A binder at this site on the target, a GapS6a family protein, had to satisfy two kinds of chemistry at once. The mostly helical surface set nonpolar side chains, which gain from burial, beside a cluster of charged and polar ones, which need new partners when they lose their water. The binder was a nanobody, numbered here sequentially along its chain. All structures and binding effects described here were inferred by computation, not observed in experiments.

Target sequence: MDFLTSTVLSGVLYDILKHSAVLTIDNIKSGLKGWAINEVVTPALYNEISKLDLNDELNKRAIEKRINASDDLIALIKTIPRNTNTTNIEQTHYGTGHNVAGSVNIYNK

Starting nanobody: QVQLVESGGGLVQAEGSLRLSCLVSGDIFGNYSIGWYRQAPGKQREFVARIYSTGLTVYADSVRGRFTISKDNSKKTLYLQMGSLQPEDTAVYYCRLWDGRDYWGQGTQVTVSS

The two are predicted to dock like this:
Amino acid sequence: MDFLTSTVLSGVLYDILKHSAVLTIDNIKSGLKGWAINEVVTPALYNEISKLDLNDELNKRAIEKRINASDDLIALIKTIPRNTNTTNIEQTHYGTGHNVAGSVNIYNK
Amino acid sequence: QVQLVESGGGLVQAEGSLRLSCLVSGDIFGNYSIGWYRQAPGKQREFVARIYSTGLTVYADSVRGRFTISKDNSKKTLYLQMGSLQPEDTAVYYCRLWDGRDYWGQGTQVTVSS
């Protein structure tokens, strides 16, 4: 199972910022349609991204560097699998932020 | 102005348990997160556990299955139930809240003896 990475996320955030100059819950949700995000996870993701103080002057590498420097954001995105559409995978363990249905346990320090 | 006050730290033997509390005063609005971080001597501060306003929780790998984060909104208190404690869990534990502004507590010492 593939989980969201800083490389993928940085590309999505870069494209949003170049197009819209601002990040919102809605445009992050739209940009990550291929990923298992929902009304519980998307606000959490926006919360962590807001800590990075991103703007439309940053290039993709600079955004990725800020993502990689955030232990908080890395811990969250490692719980977000790719949306397969064929399995309808659900994050069922809200207490730990971990989804086990065909997923790899990727928690790192 | 939000204020965070940790309590519940102390000395405990390995395999023991401890419950930390973080009392939140002030108004919190909107999309927030609140969690626990720790810093051992000579190490960088590290993430332990976080709970979001939506109820979603996230844990560091080193504590999964041993620690449980929870909150009681009526008491404005965040908890960290720590079980199966090991000497490497020894650290100052900090409460942190982010709601667009960053708030940290002063920390509470947890010492796990072998």

The target's nonpolar surface included V40, V41, P43, A44, A75 and L76. Its polar cluster held N47, S50, the acids E48 and D72, and the basic K51. The starting design, the first running best, met these with all three CDR loops and the framework residues Y37 and F47.

## Mutant 1

The mutations were Y52→W/T54→V/Y59→R. In CDR2, Y52 had lain against target A44, N47 and E48, hydrogen bonding to E48. T54 had touched target V40 and P43 and hydrogen bonded to the V40 backbone, while Y59 had no lasting contact. Predicted affinity fell sharply, and no reliable pose emerged. Removing the hydroxyls at 52 and 54 may have cost their hydrogen bonds.

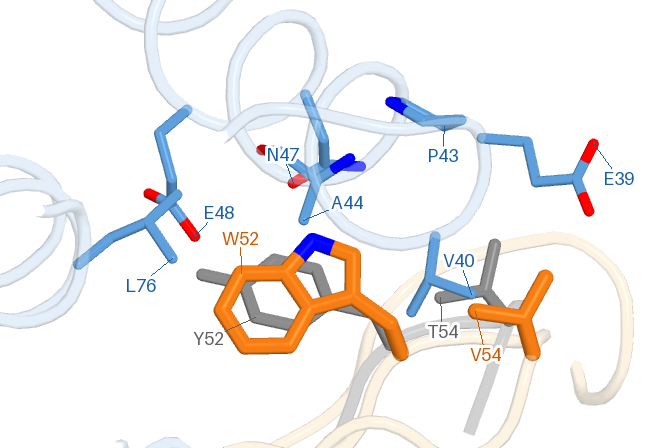
Y52→W/T54→V overlaid on the earlier pose near target V40, P43 and E48, with old side chains gray, new ones orange and target residues blue. Here and below, any dashes link polar atoms that lie close in one sampled model; only those that persist from model to model count as bonds in the text.

## Mutant 2

Y32→L/Y52→T changed a CDR1 residue that only grazed target N47, along with the tyrosine spanning target A44, N47 and E48. The mutant ranked far lower, and its placement was uncertain. Threonine kept a hydroxyl but was probably too short to stand in for the ring.

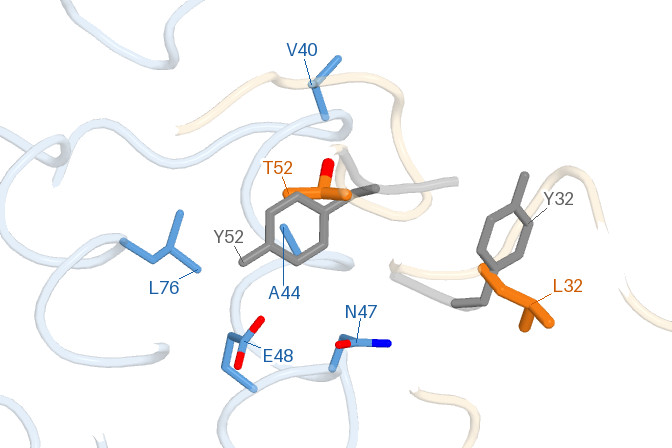
Y52→T/Y32→L overlaid on the earlier pose near target A44, N47 and E48.

## Mutant 3

L56→Y/T57→M/V58→F altered a stretch of CDR2. L56 had rested on target V40 and V41, and V58 on target A75 and L76; T57 had no steady partner. This was a much poorer predicted binder, with no dependable pose. Aromatic rings may have been too bulky where smaller aliphatic groups had fitted.

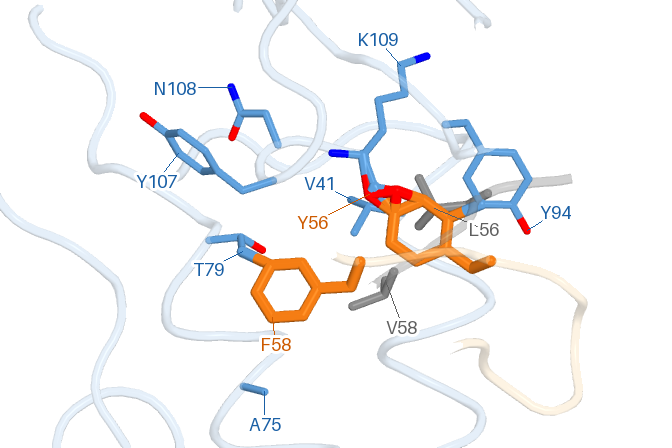
L56→Y/V58→F with target V41, A75 and T79.

## Mutant 4

In N31→G/Y52→P/L56→Y, the CDR1 asparagine had touched target P43 and hydrogen bonded to its backbone, while its own backbone bonded to target N47. Y52 had covered target A44, N47 and E48, and L56 the target's valine pair. Predicted affinity was far lower, and the complex could not be modelled confidently. Glycine and proline removed polar side chains and may also have distorted the loops.

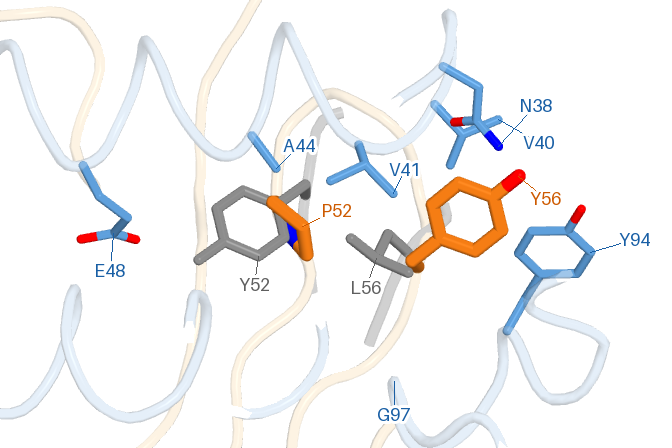
Y52→P/L56→Y overlaid on the earlier pose near target V40, V41, A44 and E48.

## Mutant 5

N31→D/Y52→R put charges in place of the neutral partners of target P43 and E48. The mutant ranked far below the running best and lacked a trustworthy pose. Aspartate cannot donate a hydrogen bond to a backbone carbonyl, and arginine, though complementary to E48 in charge, may have packed poorly.

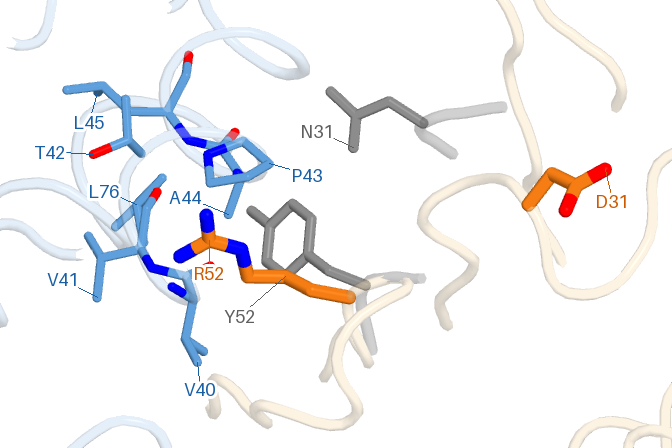
Y52→R/N31→D overlaid on the earlier pose near target V40, P43 and A44.

## Mutant 6

The mutations were F29→S/L56→I/V58→I. F29 in CDR1 had made no consistent contact, L56 had touched target V40 and V41, and V58 target A75 and L76. Predicted affinity rose, and this mutant became the running best.

In a shifted pose, I56 kept both valines, I58 kept L76, and S29 stayed off the target. The binder lost N31's backbone bond to target N47, Y37's packing on target D72 and F47's on target A75. Isoleucine plausibly suited the nonpolar surface, but the contacts did not explain the gain.

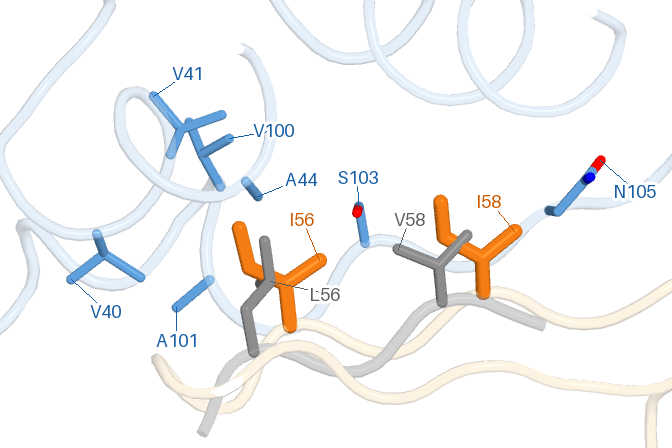
L56→I/V58→I with target V40, V41 and A44.

## Mutant 7

N31→Y/R50→D replaced the partner of target P43 and a CDR2 arginine that had formed salt bridges with target E48 and D72, close to target K51. Predicted affinity dropped steeply. The binder adopted a different pose, with Y31 only brushing target M1 and D50 holding no stable contact. An acid facing two acids was probably repelled, though the tyrosine may have contributed.

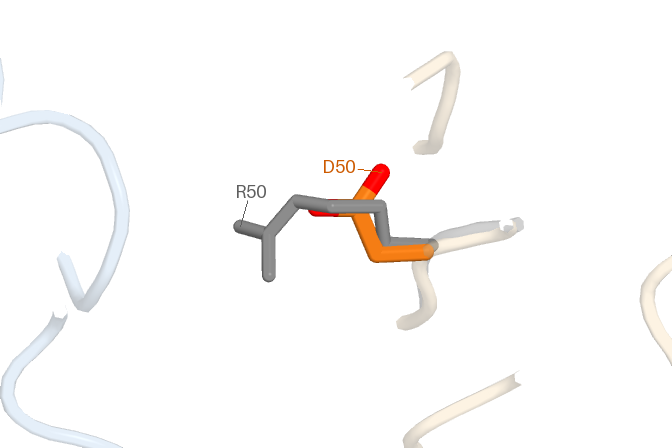
R50→D with the old binder overlaid on the new pose and no target residue near enough to draw.

## Mutant 8

T54→I/G55→Y changed the threonine that had hydrogen bonded to the backbone of target V40 and a glycine at the fringe of target A101. The result was a far poorer predicted binder with no settled pose. Isoleucine lacked the hydroxyl, and tyrosine may have strained a turn that relied on glycine's flexibility.

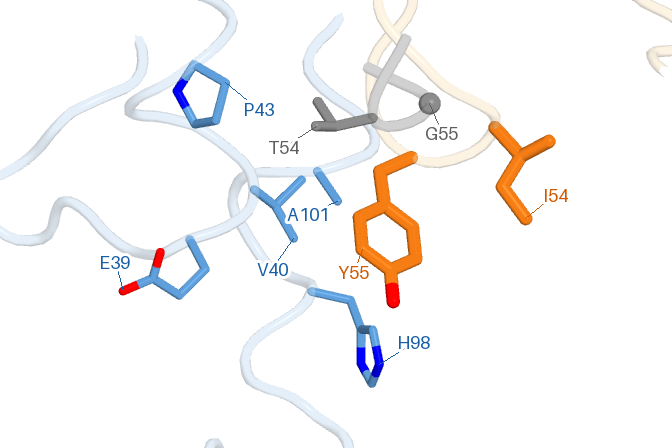
G55→Y/T54→I overlaid on the earlier pose near target V40, P43 and A101.

## Mutant 9

In Y32→K/I58→L, the tyrosine had made only glancing contact with target N47, and the isoleucine had leaned on target L76. The mutant ranked much lower and could not be placed reliably. The old contacts hardly explained so large a loss; altered branching at 58 or a disturbed CDR1 could have been responsible.

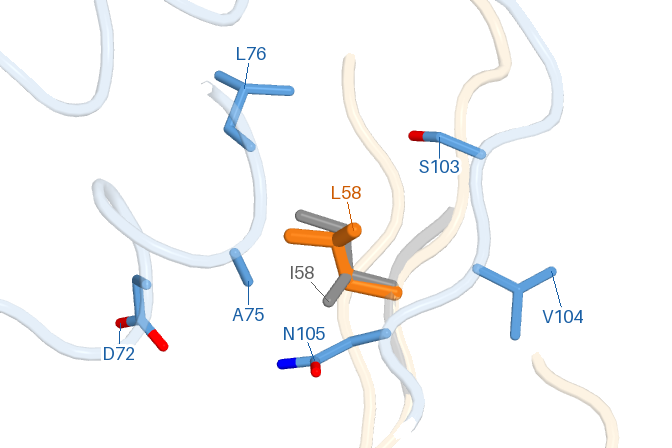
I58→L overlaid on the earlier pose near target D72, A75 and L76.

## Mutant 10

R50→L/Y52→H changed both binder partners of target E48, including the arginine that also paired with target D72. Predicted affinity was much lower, with no convincing pose. Leucine could not compensate the acids, and histidine probably lacked tyrosine's reach.

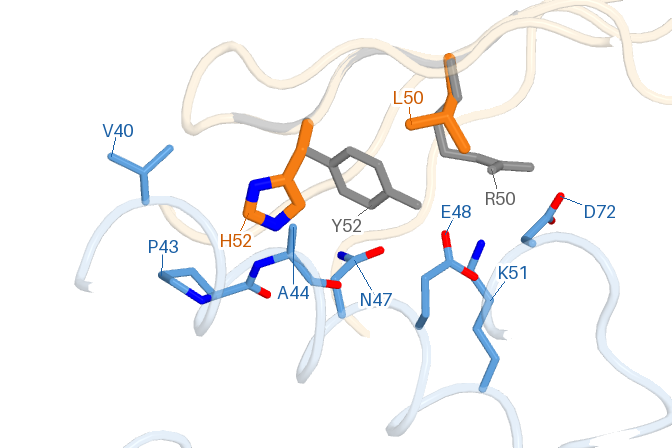
R50→L/Y52→H overlaid on the earlier pose near target E48, K51 and D72.

## Mutant 11

R50→K/T57→N exchanged the arginine bridging target E48 and D72 and a threonine that now skimmed target A101 and V104. Predicted affinity rose sharply, making this the running best.

K50 kept both salt bridges and remained near target K51, while N57 had no persistent contact. The pose shifted, bringing binder Y37 and F47 against target D72, and Y52 against target L76. Lysine's smaller charged group may have let the surfaces settle closer, although neither mutation was tested alone.

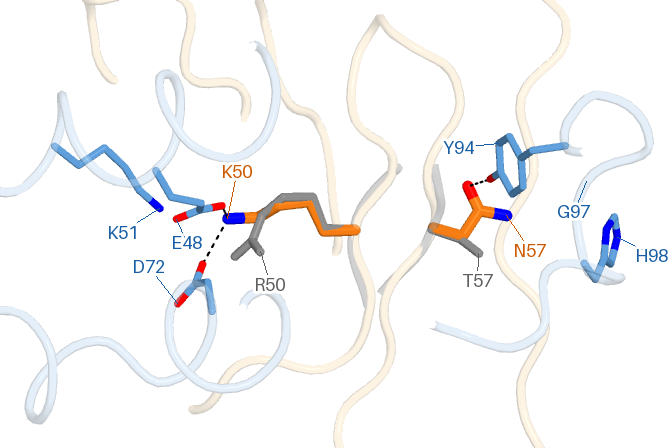
R50→K/T57→N with the old binder overlaid on the new pose near target E48, K51 and D72.

## Mutant 12

The mutations were Y52→W/T54→E/G55→V. Y52 had touched target A44, N47, E48 and L76, T54 had met target V40 and P43, and G55 had no regular partner. The mutant ranked far lower, without a credible pose. Tryptophan may have crowded the site, and glutamate brought charge to a largely nonpolar patch.

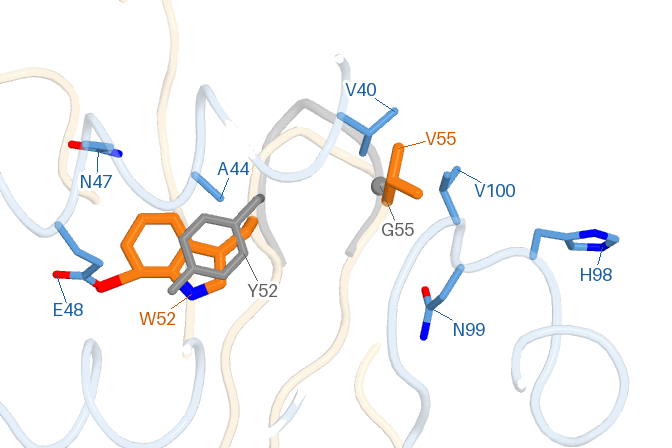
Y52→W/G55→V with target V40, A44, N47 and E48.

## Mutant 13

N57→F/I58→V changed an asparagine with no steady contact and an isoleucine resting on target D72 and L76. Predicted affinity was essentially unchanged, and the running best stayed. In a shifted pose, F57 found no partner, V58 touched target A75 and L76, and binder Y37 lost its packing on target D72. Position 57 apparently tolerated bulk because it lay outside the contact surface.

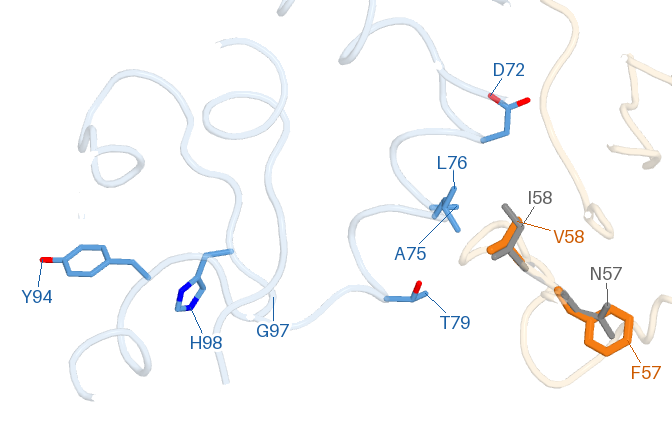
I58→V/N57→F with target D72, A75 and L76.

## Mutant 14

In I56→L/N57→T/W98→Y, I56 had covered target V40 and V41, and N57 had been unengaged. W98 in CDR3 had lain against target N47 and K51, hydrogen bonding to N47 and S50. The mutant ranked about level with the running best, which was retained.

The pose moved, but L56 kept the valines and T57 remained free. Y98 packed against target S50 and K51 and kept its own backbone bond to N47, suggesting that another aromatic could serve. With threonine restored at no evident cost, K50 seemed the likelier source of mutant 11's gain.

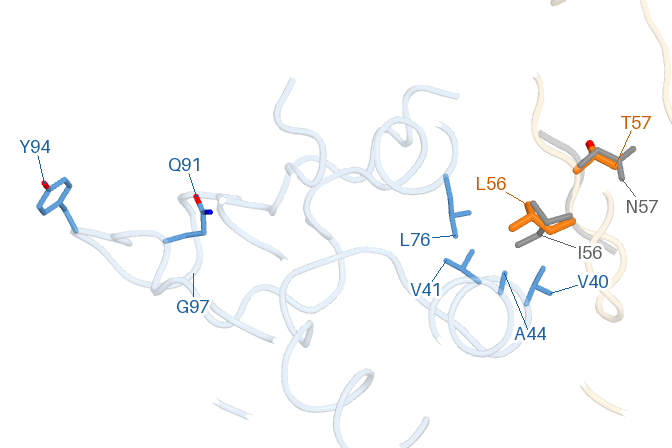
I56→L/N57→T with target V40, V41 and A44.

## Mutant 15

Y52→E/N57→Q replaced the tyrosine that hydrogen bonded to target E48 and the noncontacting asparagine. Predicted affinity fell a long way, and no pose was well supported. Since position 57 had accepted other residues, glutamate was the likelier cause: it removed the ring and put negative charge beside E48.

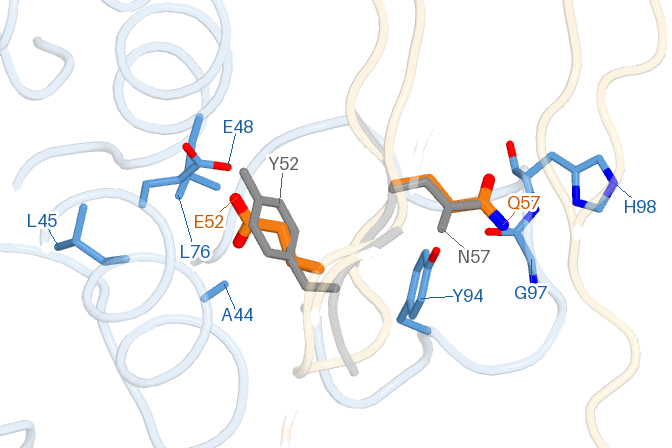
Y52→E/N57→Q overlaid on the earlier pose near target A44, E48 and L76.

## Mutant 16

K50→R/Y52→Q/G55→Y changed the lysine paired with target E48 and D72, the tyrosine reaching from target A44 to L76, and the unengaged glycine. This was a much poorer predicted binder whose position remained unresolved. Arginine had supported a pose earlier, so the lost ring or lost glycine more plausibly explained that uncertainty.

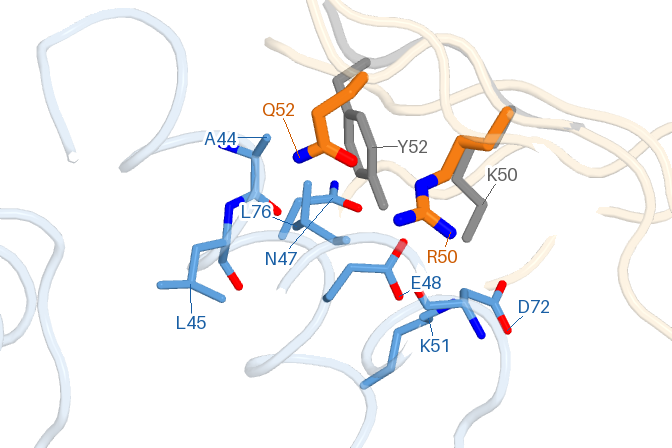
Y52→Q/K50→R overlaid on the earlier pose near target N47, E48 and D72.

## Mutant 17

The mutations were Y32→Q/S33→V/W98→S. In CDR1, Y32 had grazed target N47 and S33 had hydrogen bonded to it; W98 had engaged target N47, S50 and K51. Predicted affinity was lower.

The pose shifted, leaving Q32 without steady contact, V33 against target D72, and S98 barely reaching target K51 and D72. Binder N31 traded target P43 for hydrogen bonds to N47 and K51, while Y52 gained a bond to the target's D72 backbone and Y37 lost its bond to D72. These new contacts probably could not offset losing the aromatic surface and the bonds to N47 from positions 33 and 98.

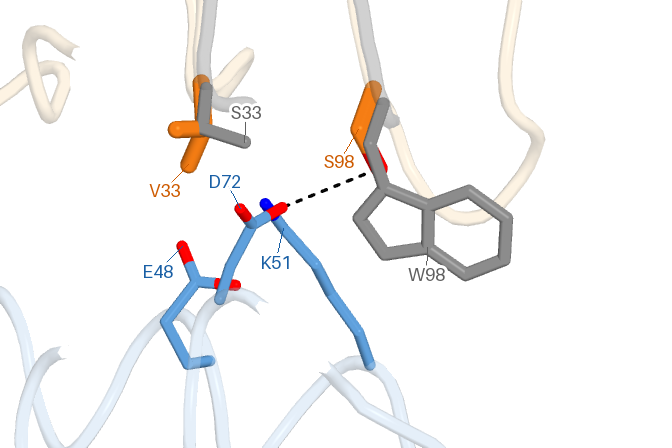
W98→S/S33→V with the old binder overlaid on the new pose near target E48, K51 and D72.

## What the target wanted

The best design overall was mutant 11, carrying F29→S/R50→K/L56→I/T57→N/V58→I. It ranked far higher than the start, and its confidently predicted interface included a salt bridge from framework D61 to target K78.

Final nanobody: QVQLVESGGGLVQAEGSLRLSCLVSGDISGNYSIGWYRQAPGKQREFVAKIYSTGINIYADSVRGRFTISKDNSKKTLYLQMGSLQPEDTAVYYCRLWDGRDYWGQGTQVTVSS

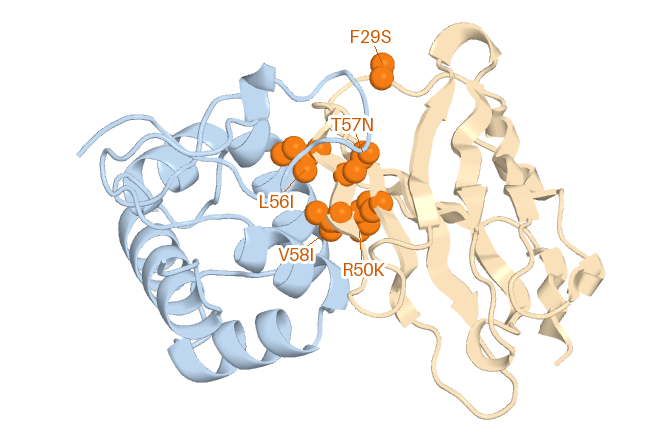
The final complex, with the target pale blue, the binder pale orange and side chains that differ from the start as orange spheres.

The predictions favored a positive charge at binder position 50, probably best supplied by lysine, facing target E48 and D72. They favored tyrosine at 52, combining broad packing with a hydrogen bond to E48. Every mutant that replaced it ranked far lower, though each carried other mutations.

Over the target's nonpolar surface, the favored binder residues were isoleucine or leucine at 56 and isoleucine or valine at 58, with threonine at 54 bonding to the target backbone. Around target P43 to K51, the better designs kept binder N31, S33 and an aromatic at 98, while framework Y37 and F47 met target D72 in the best. Position 57 was permissive.

Judging from these combined mutations, the features to avoid were acids facing the target's acids, aromatic bulk at binder positions 56 and 58, a small residue at 98, and replacement of Y32, T54 or G55.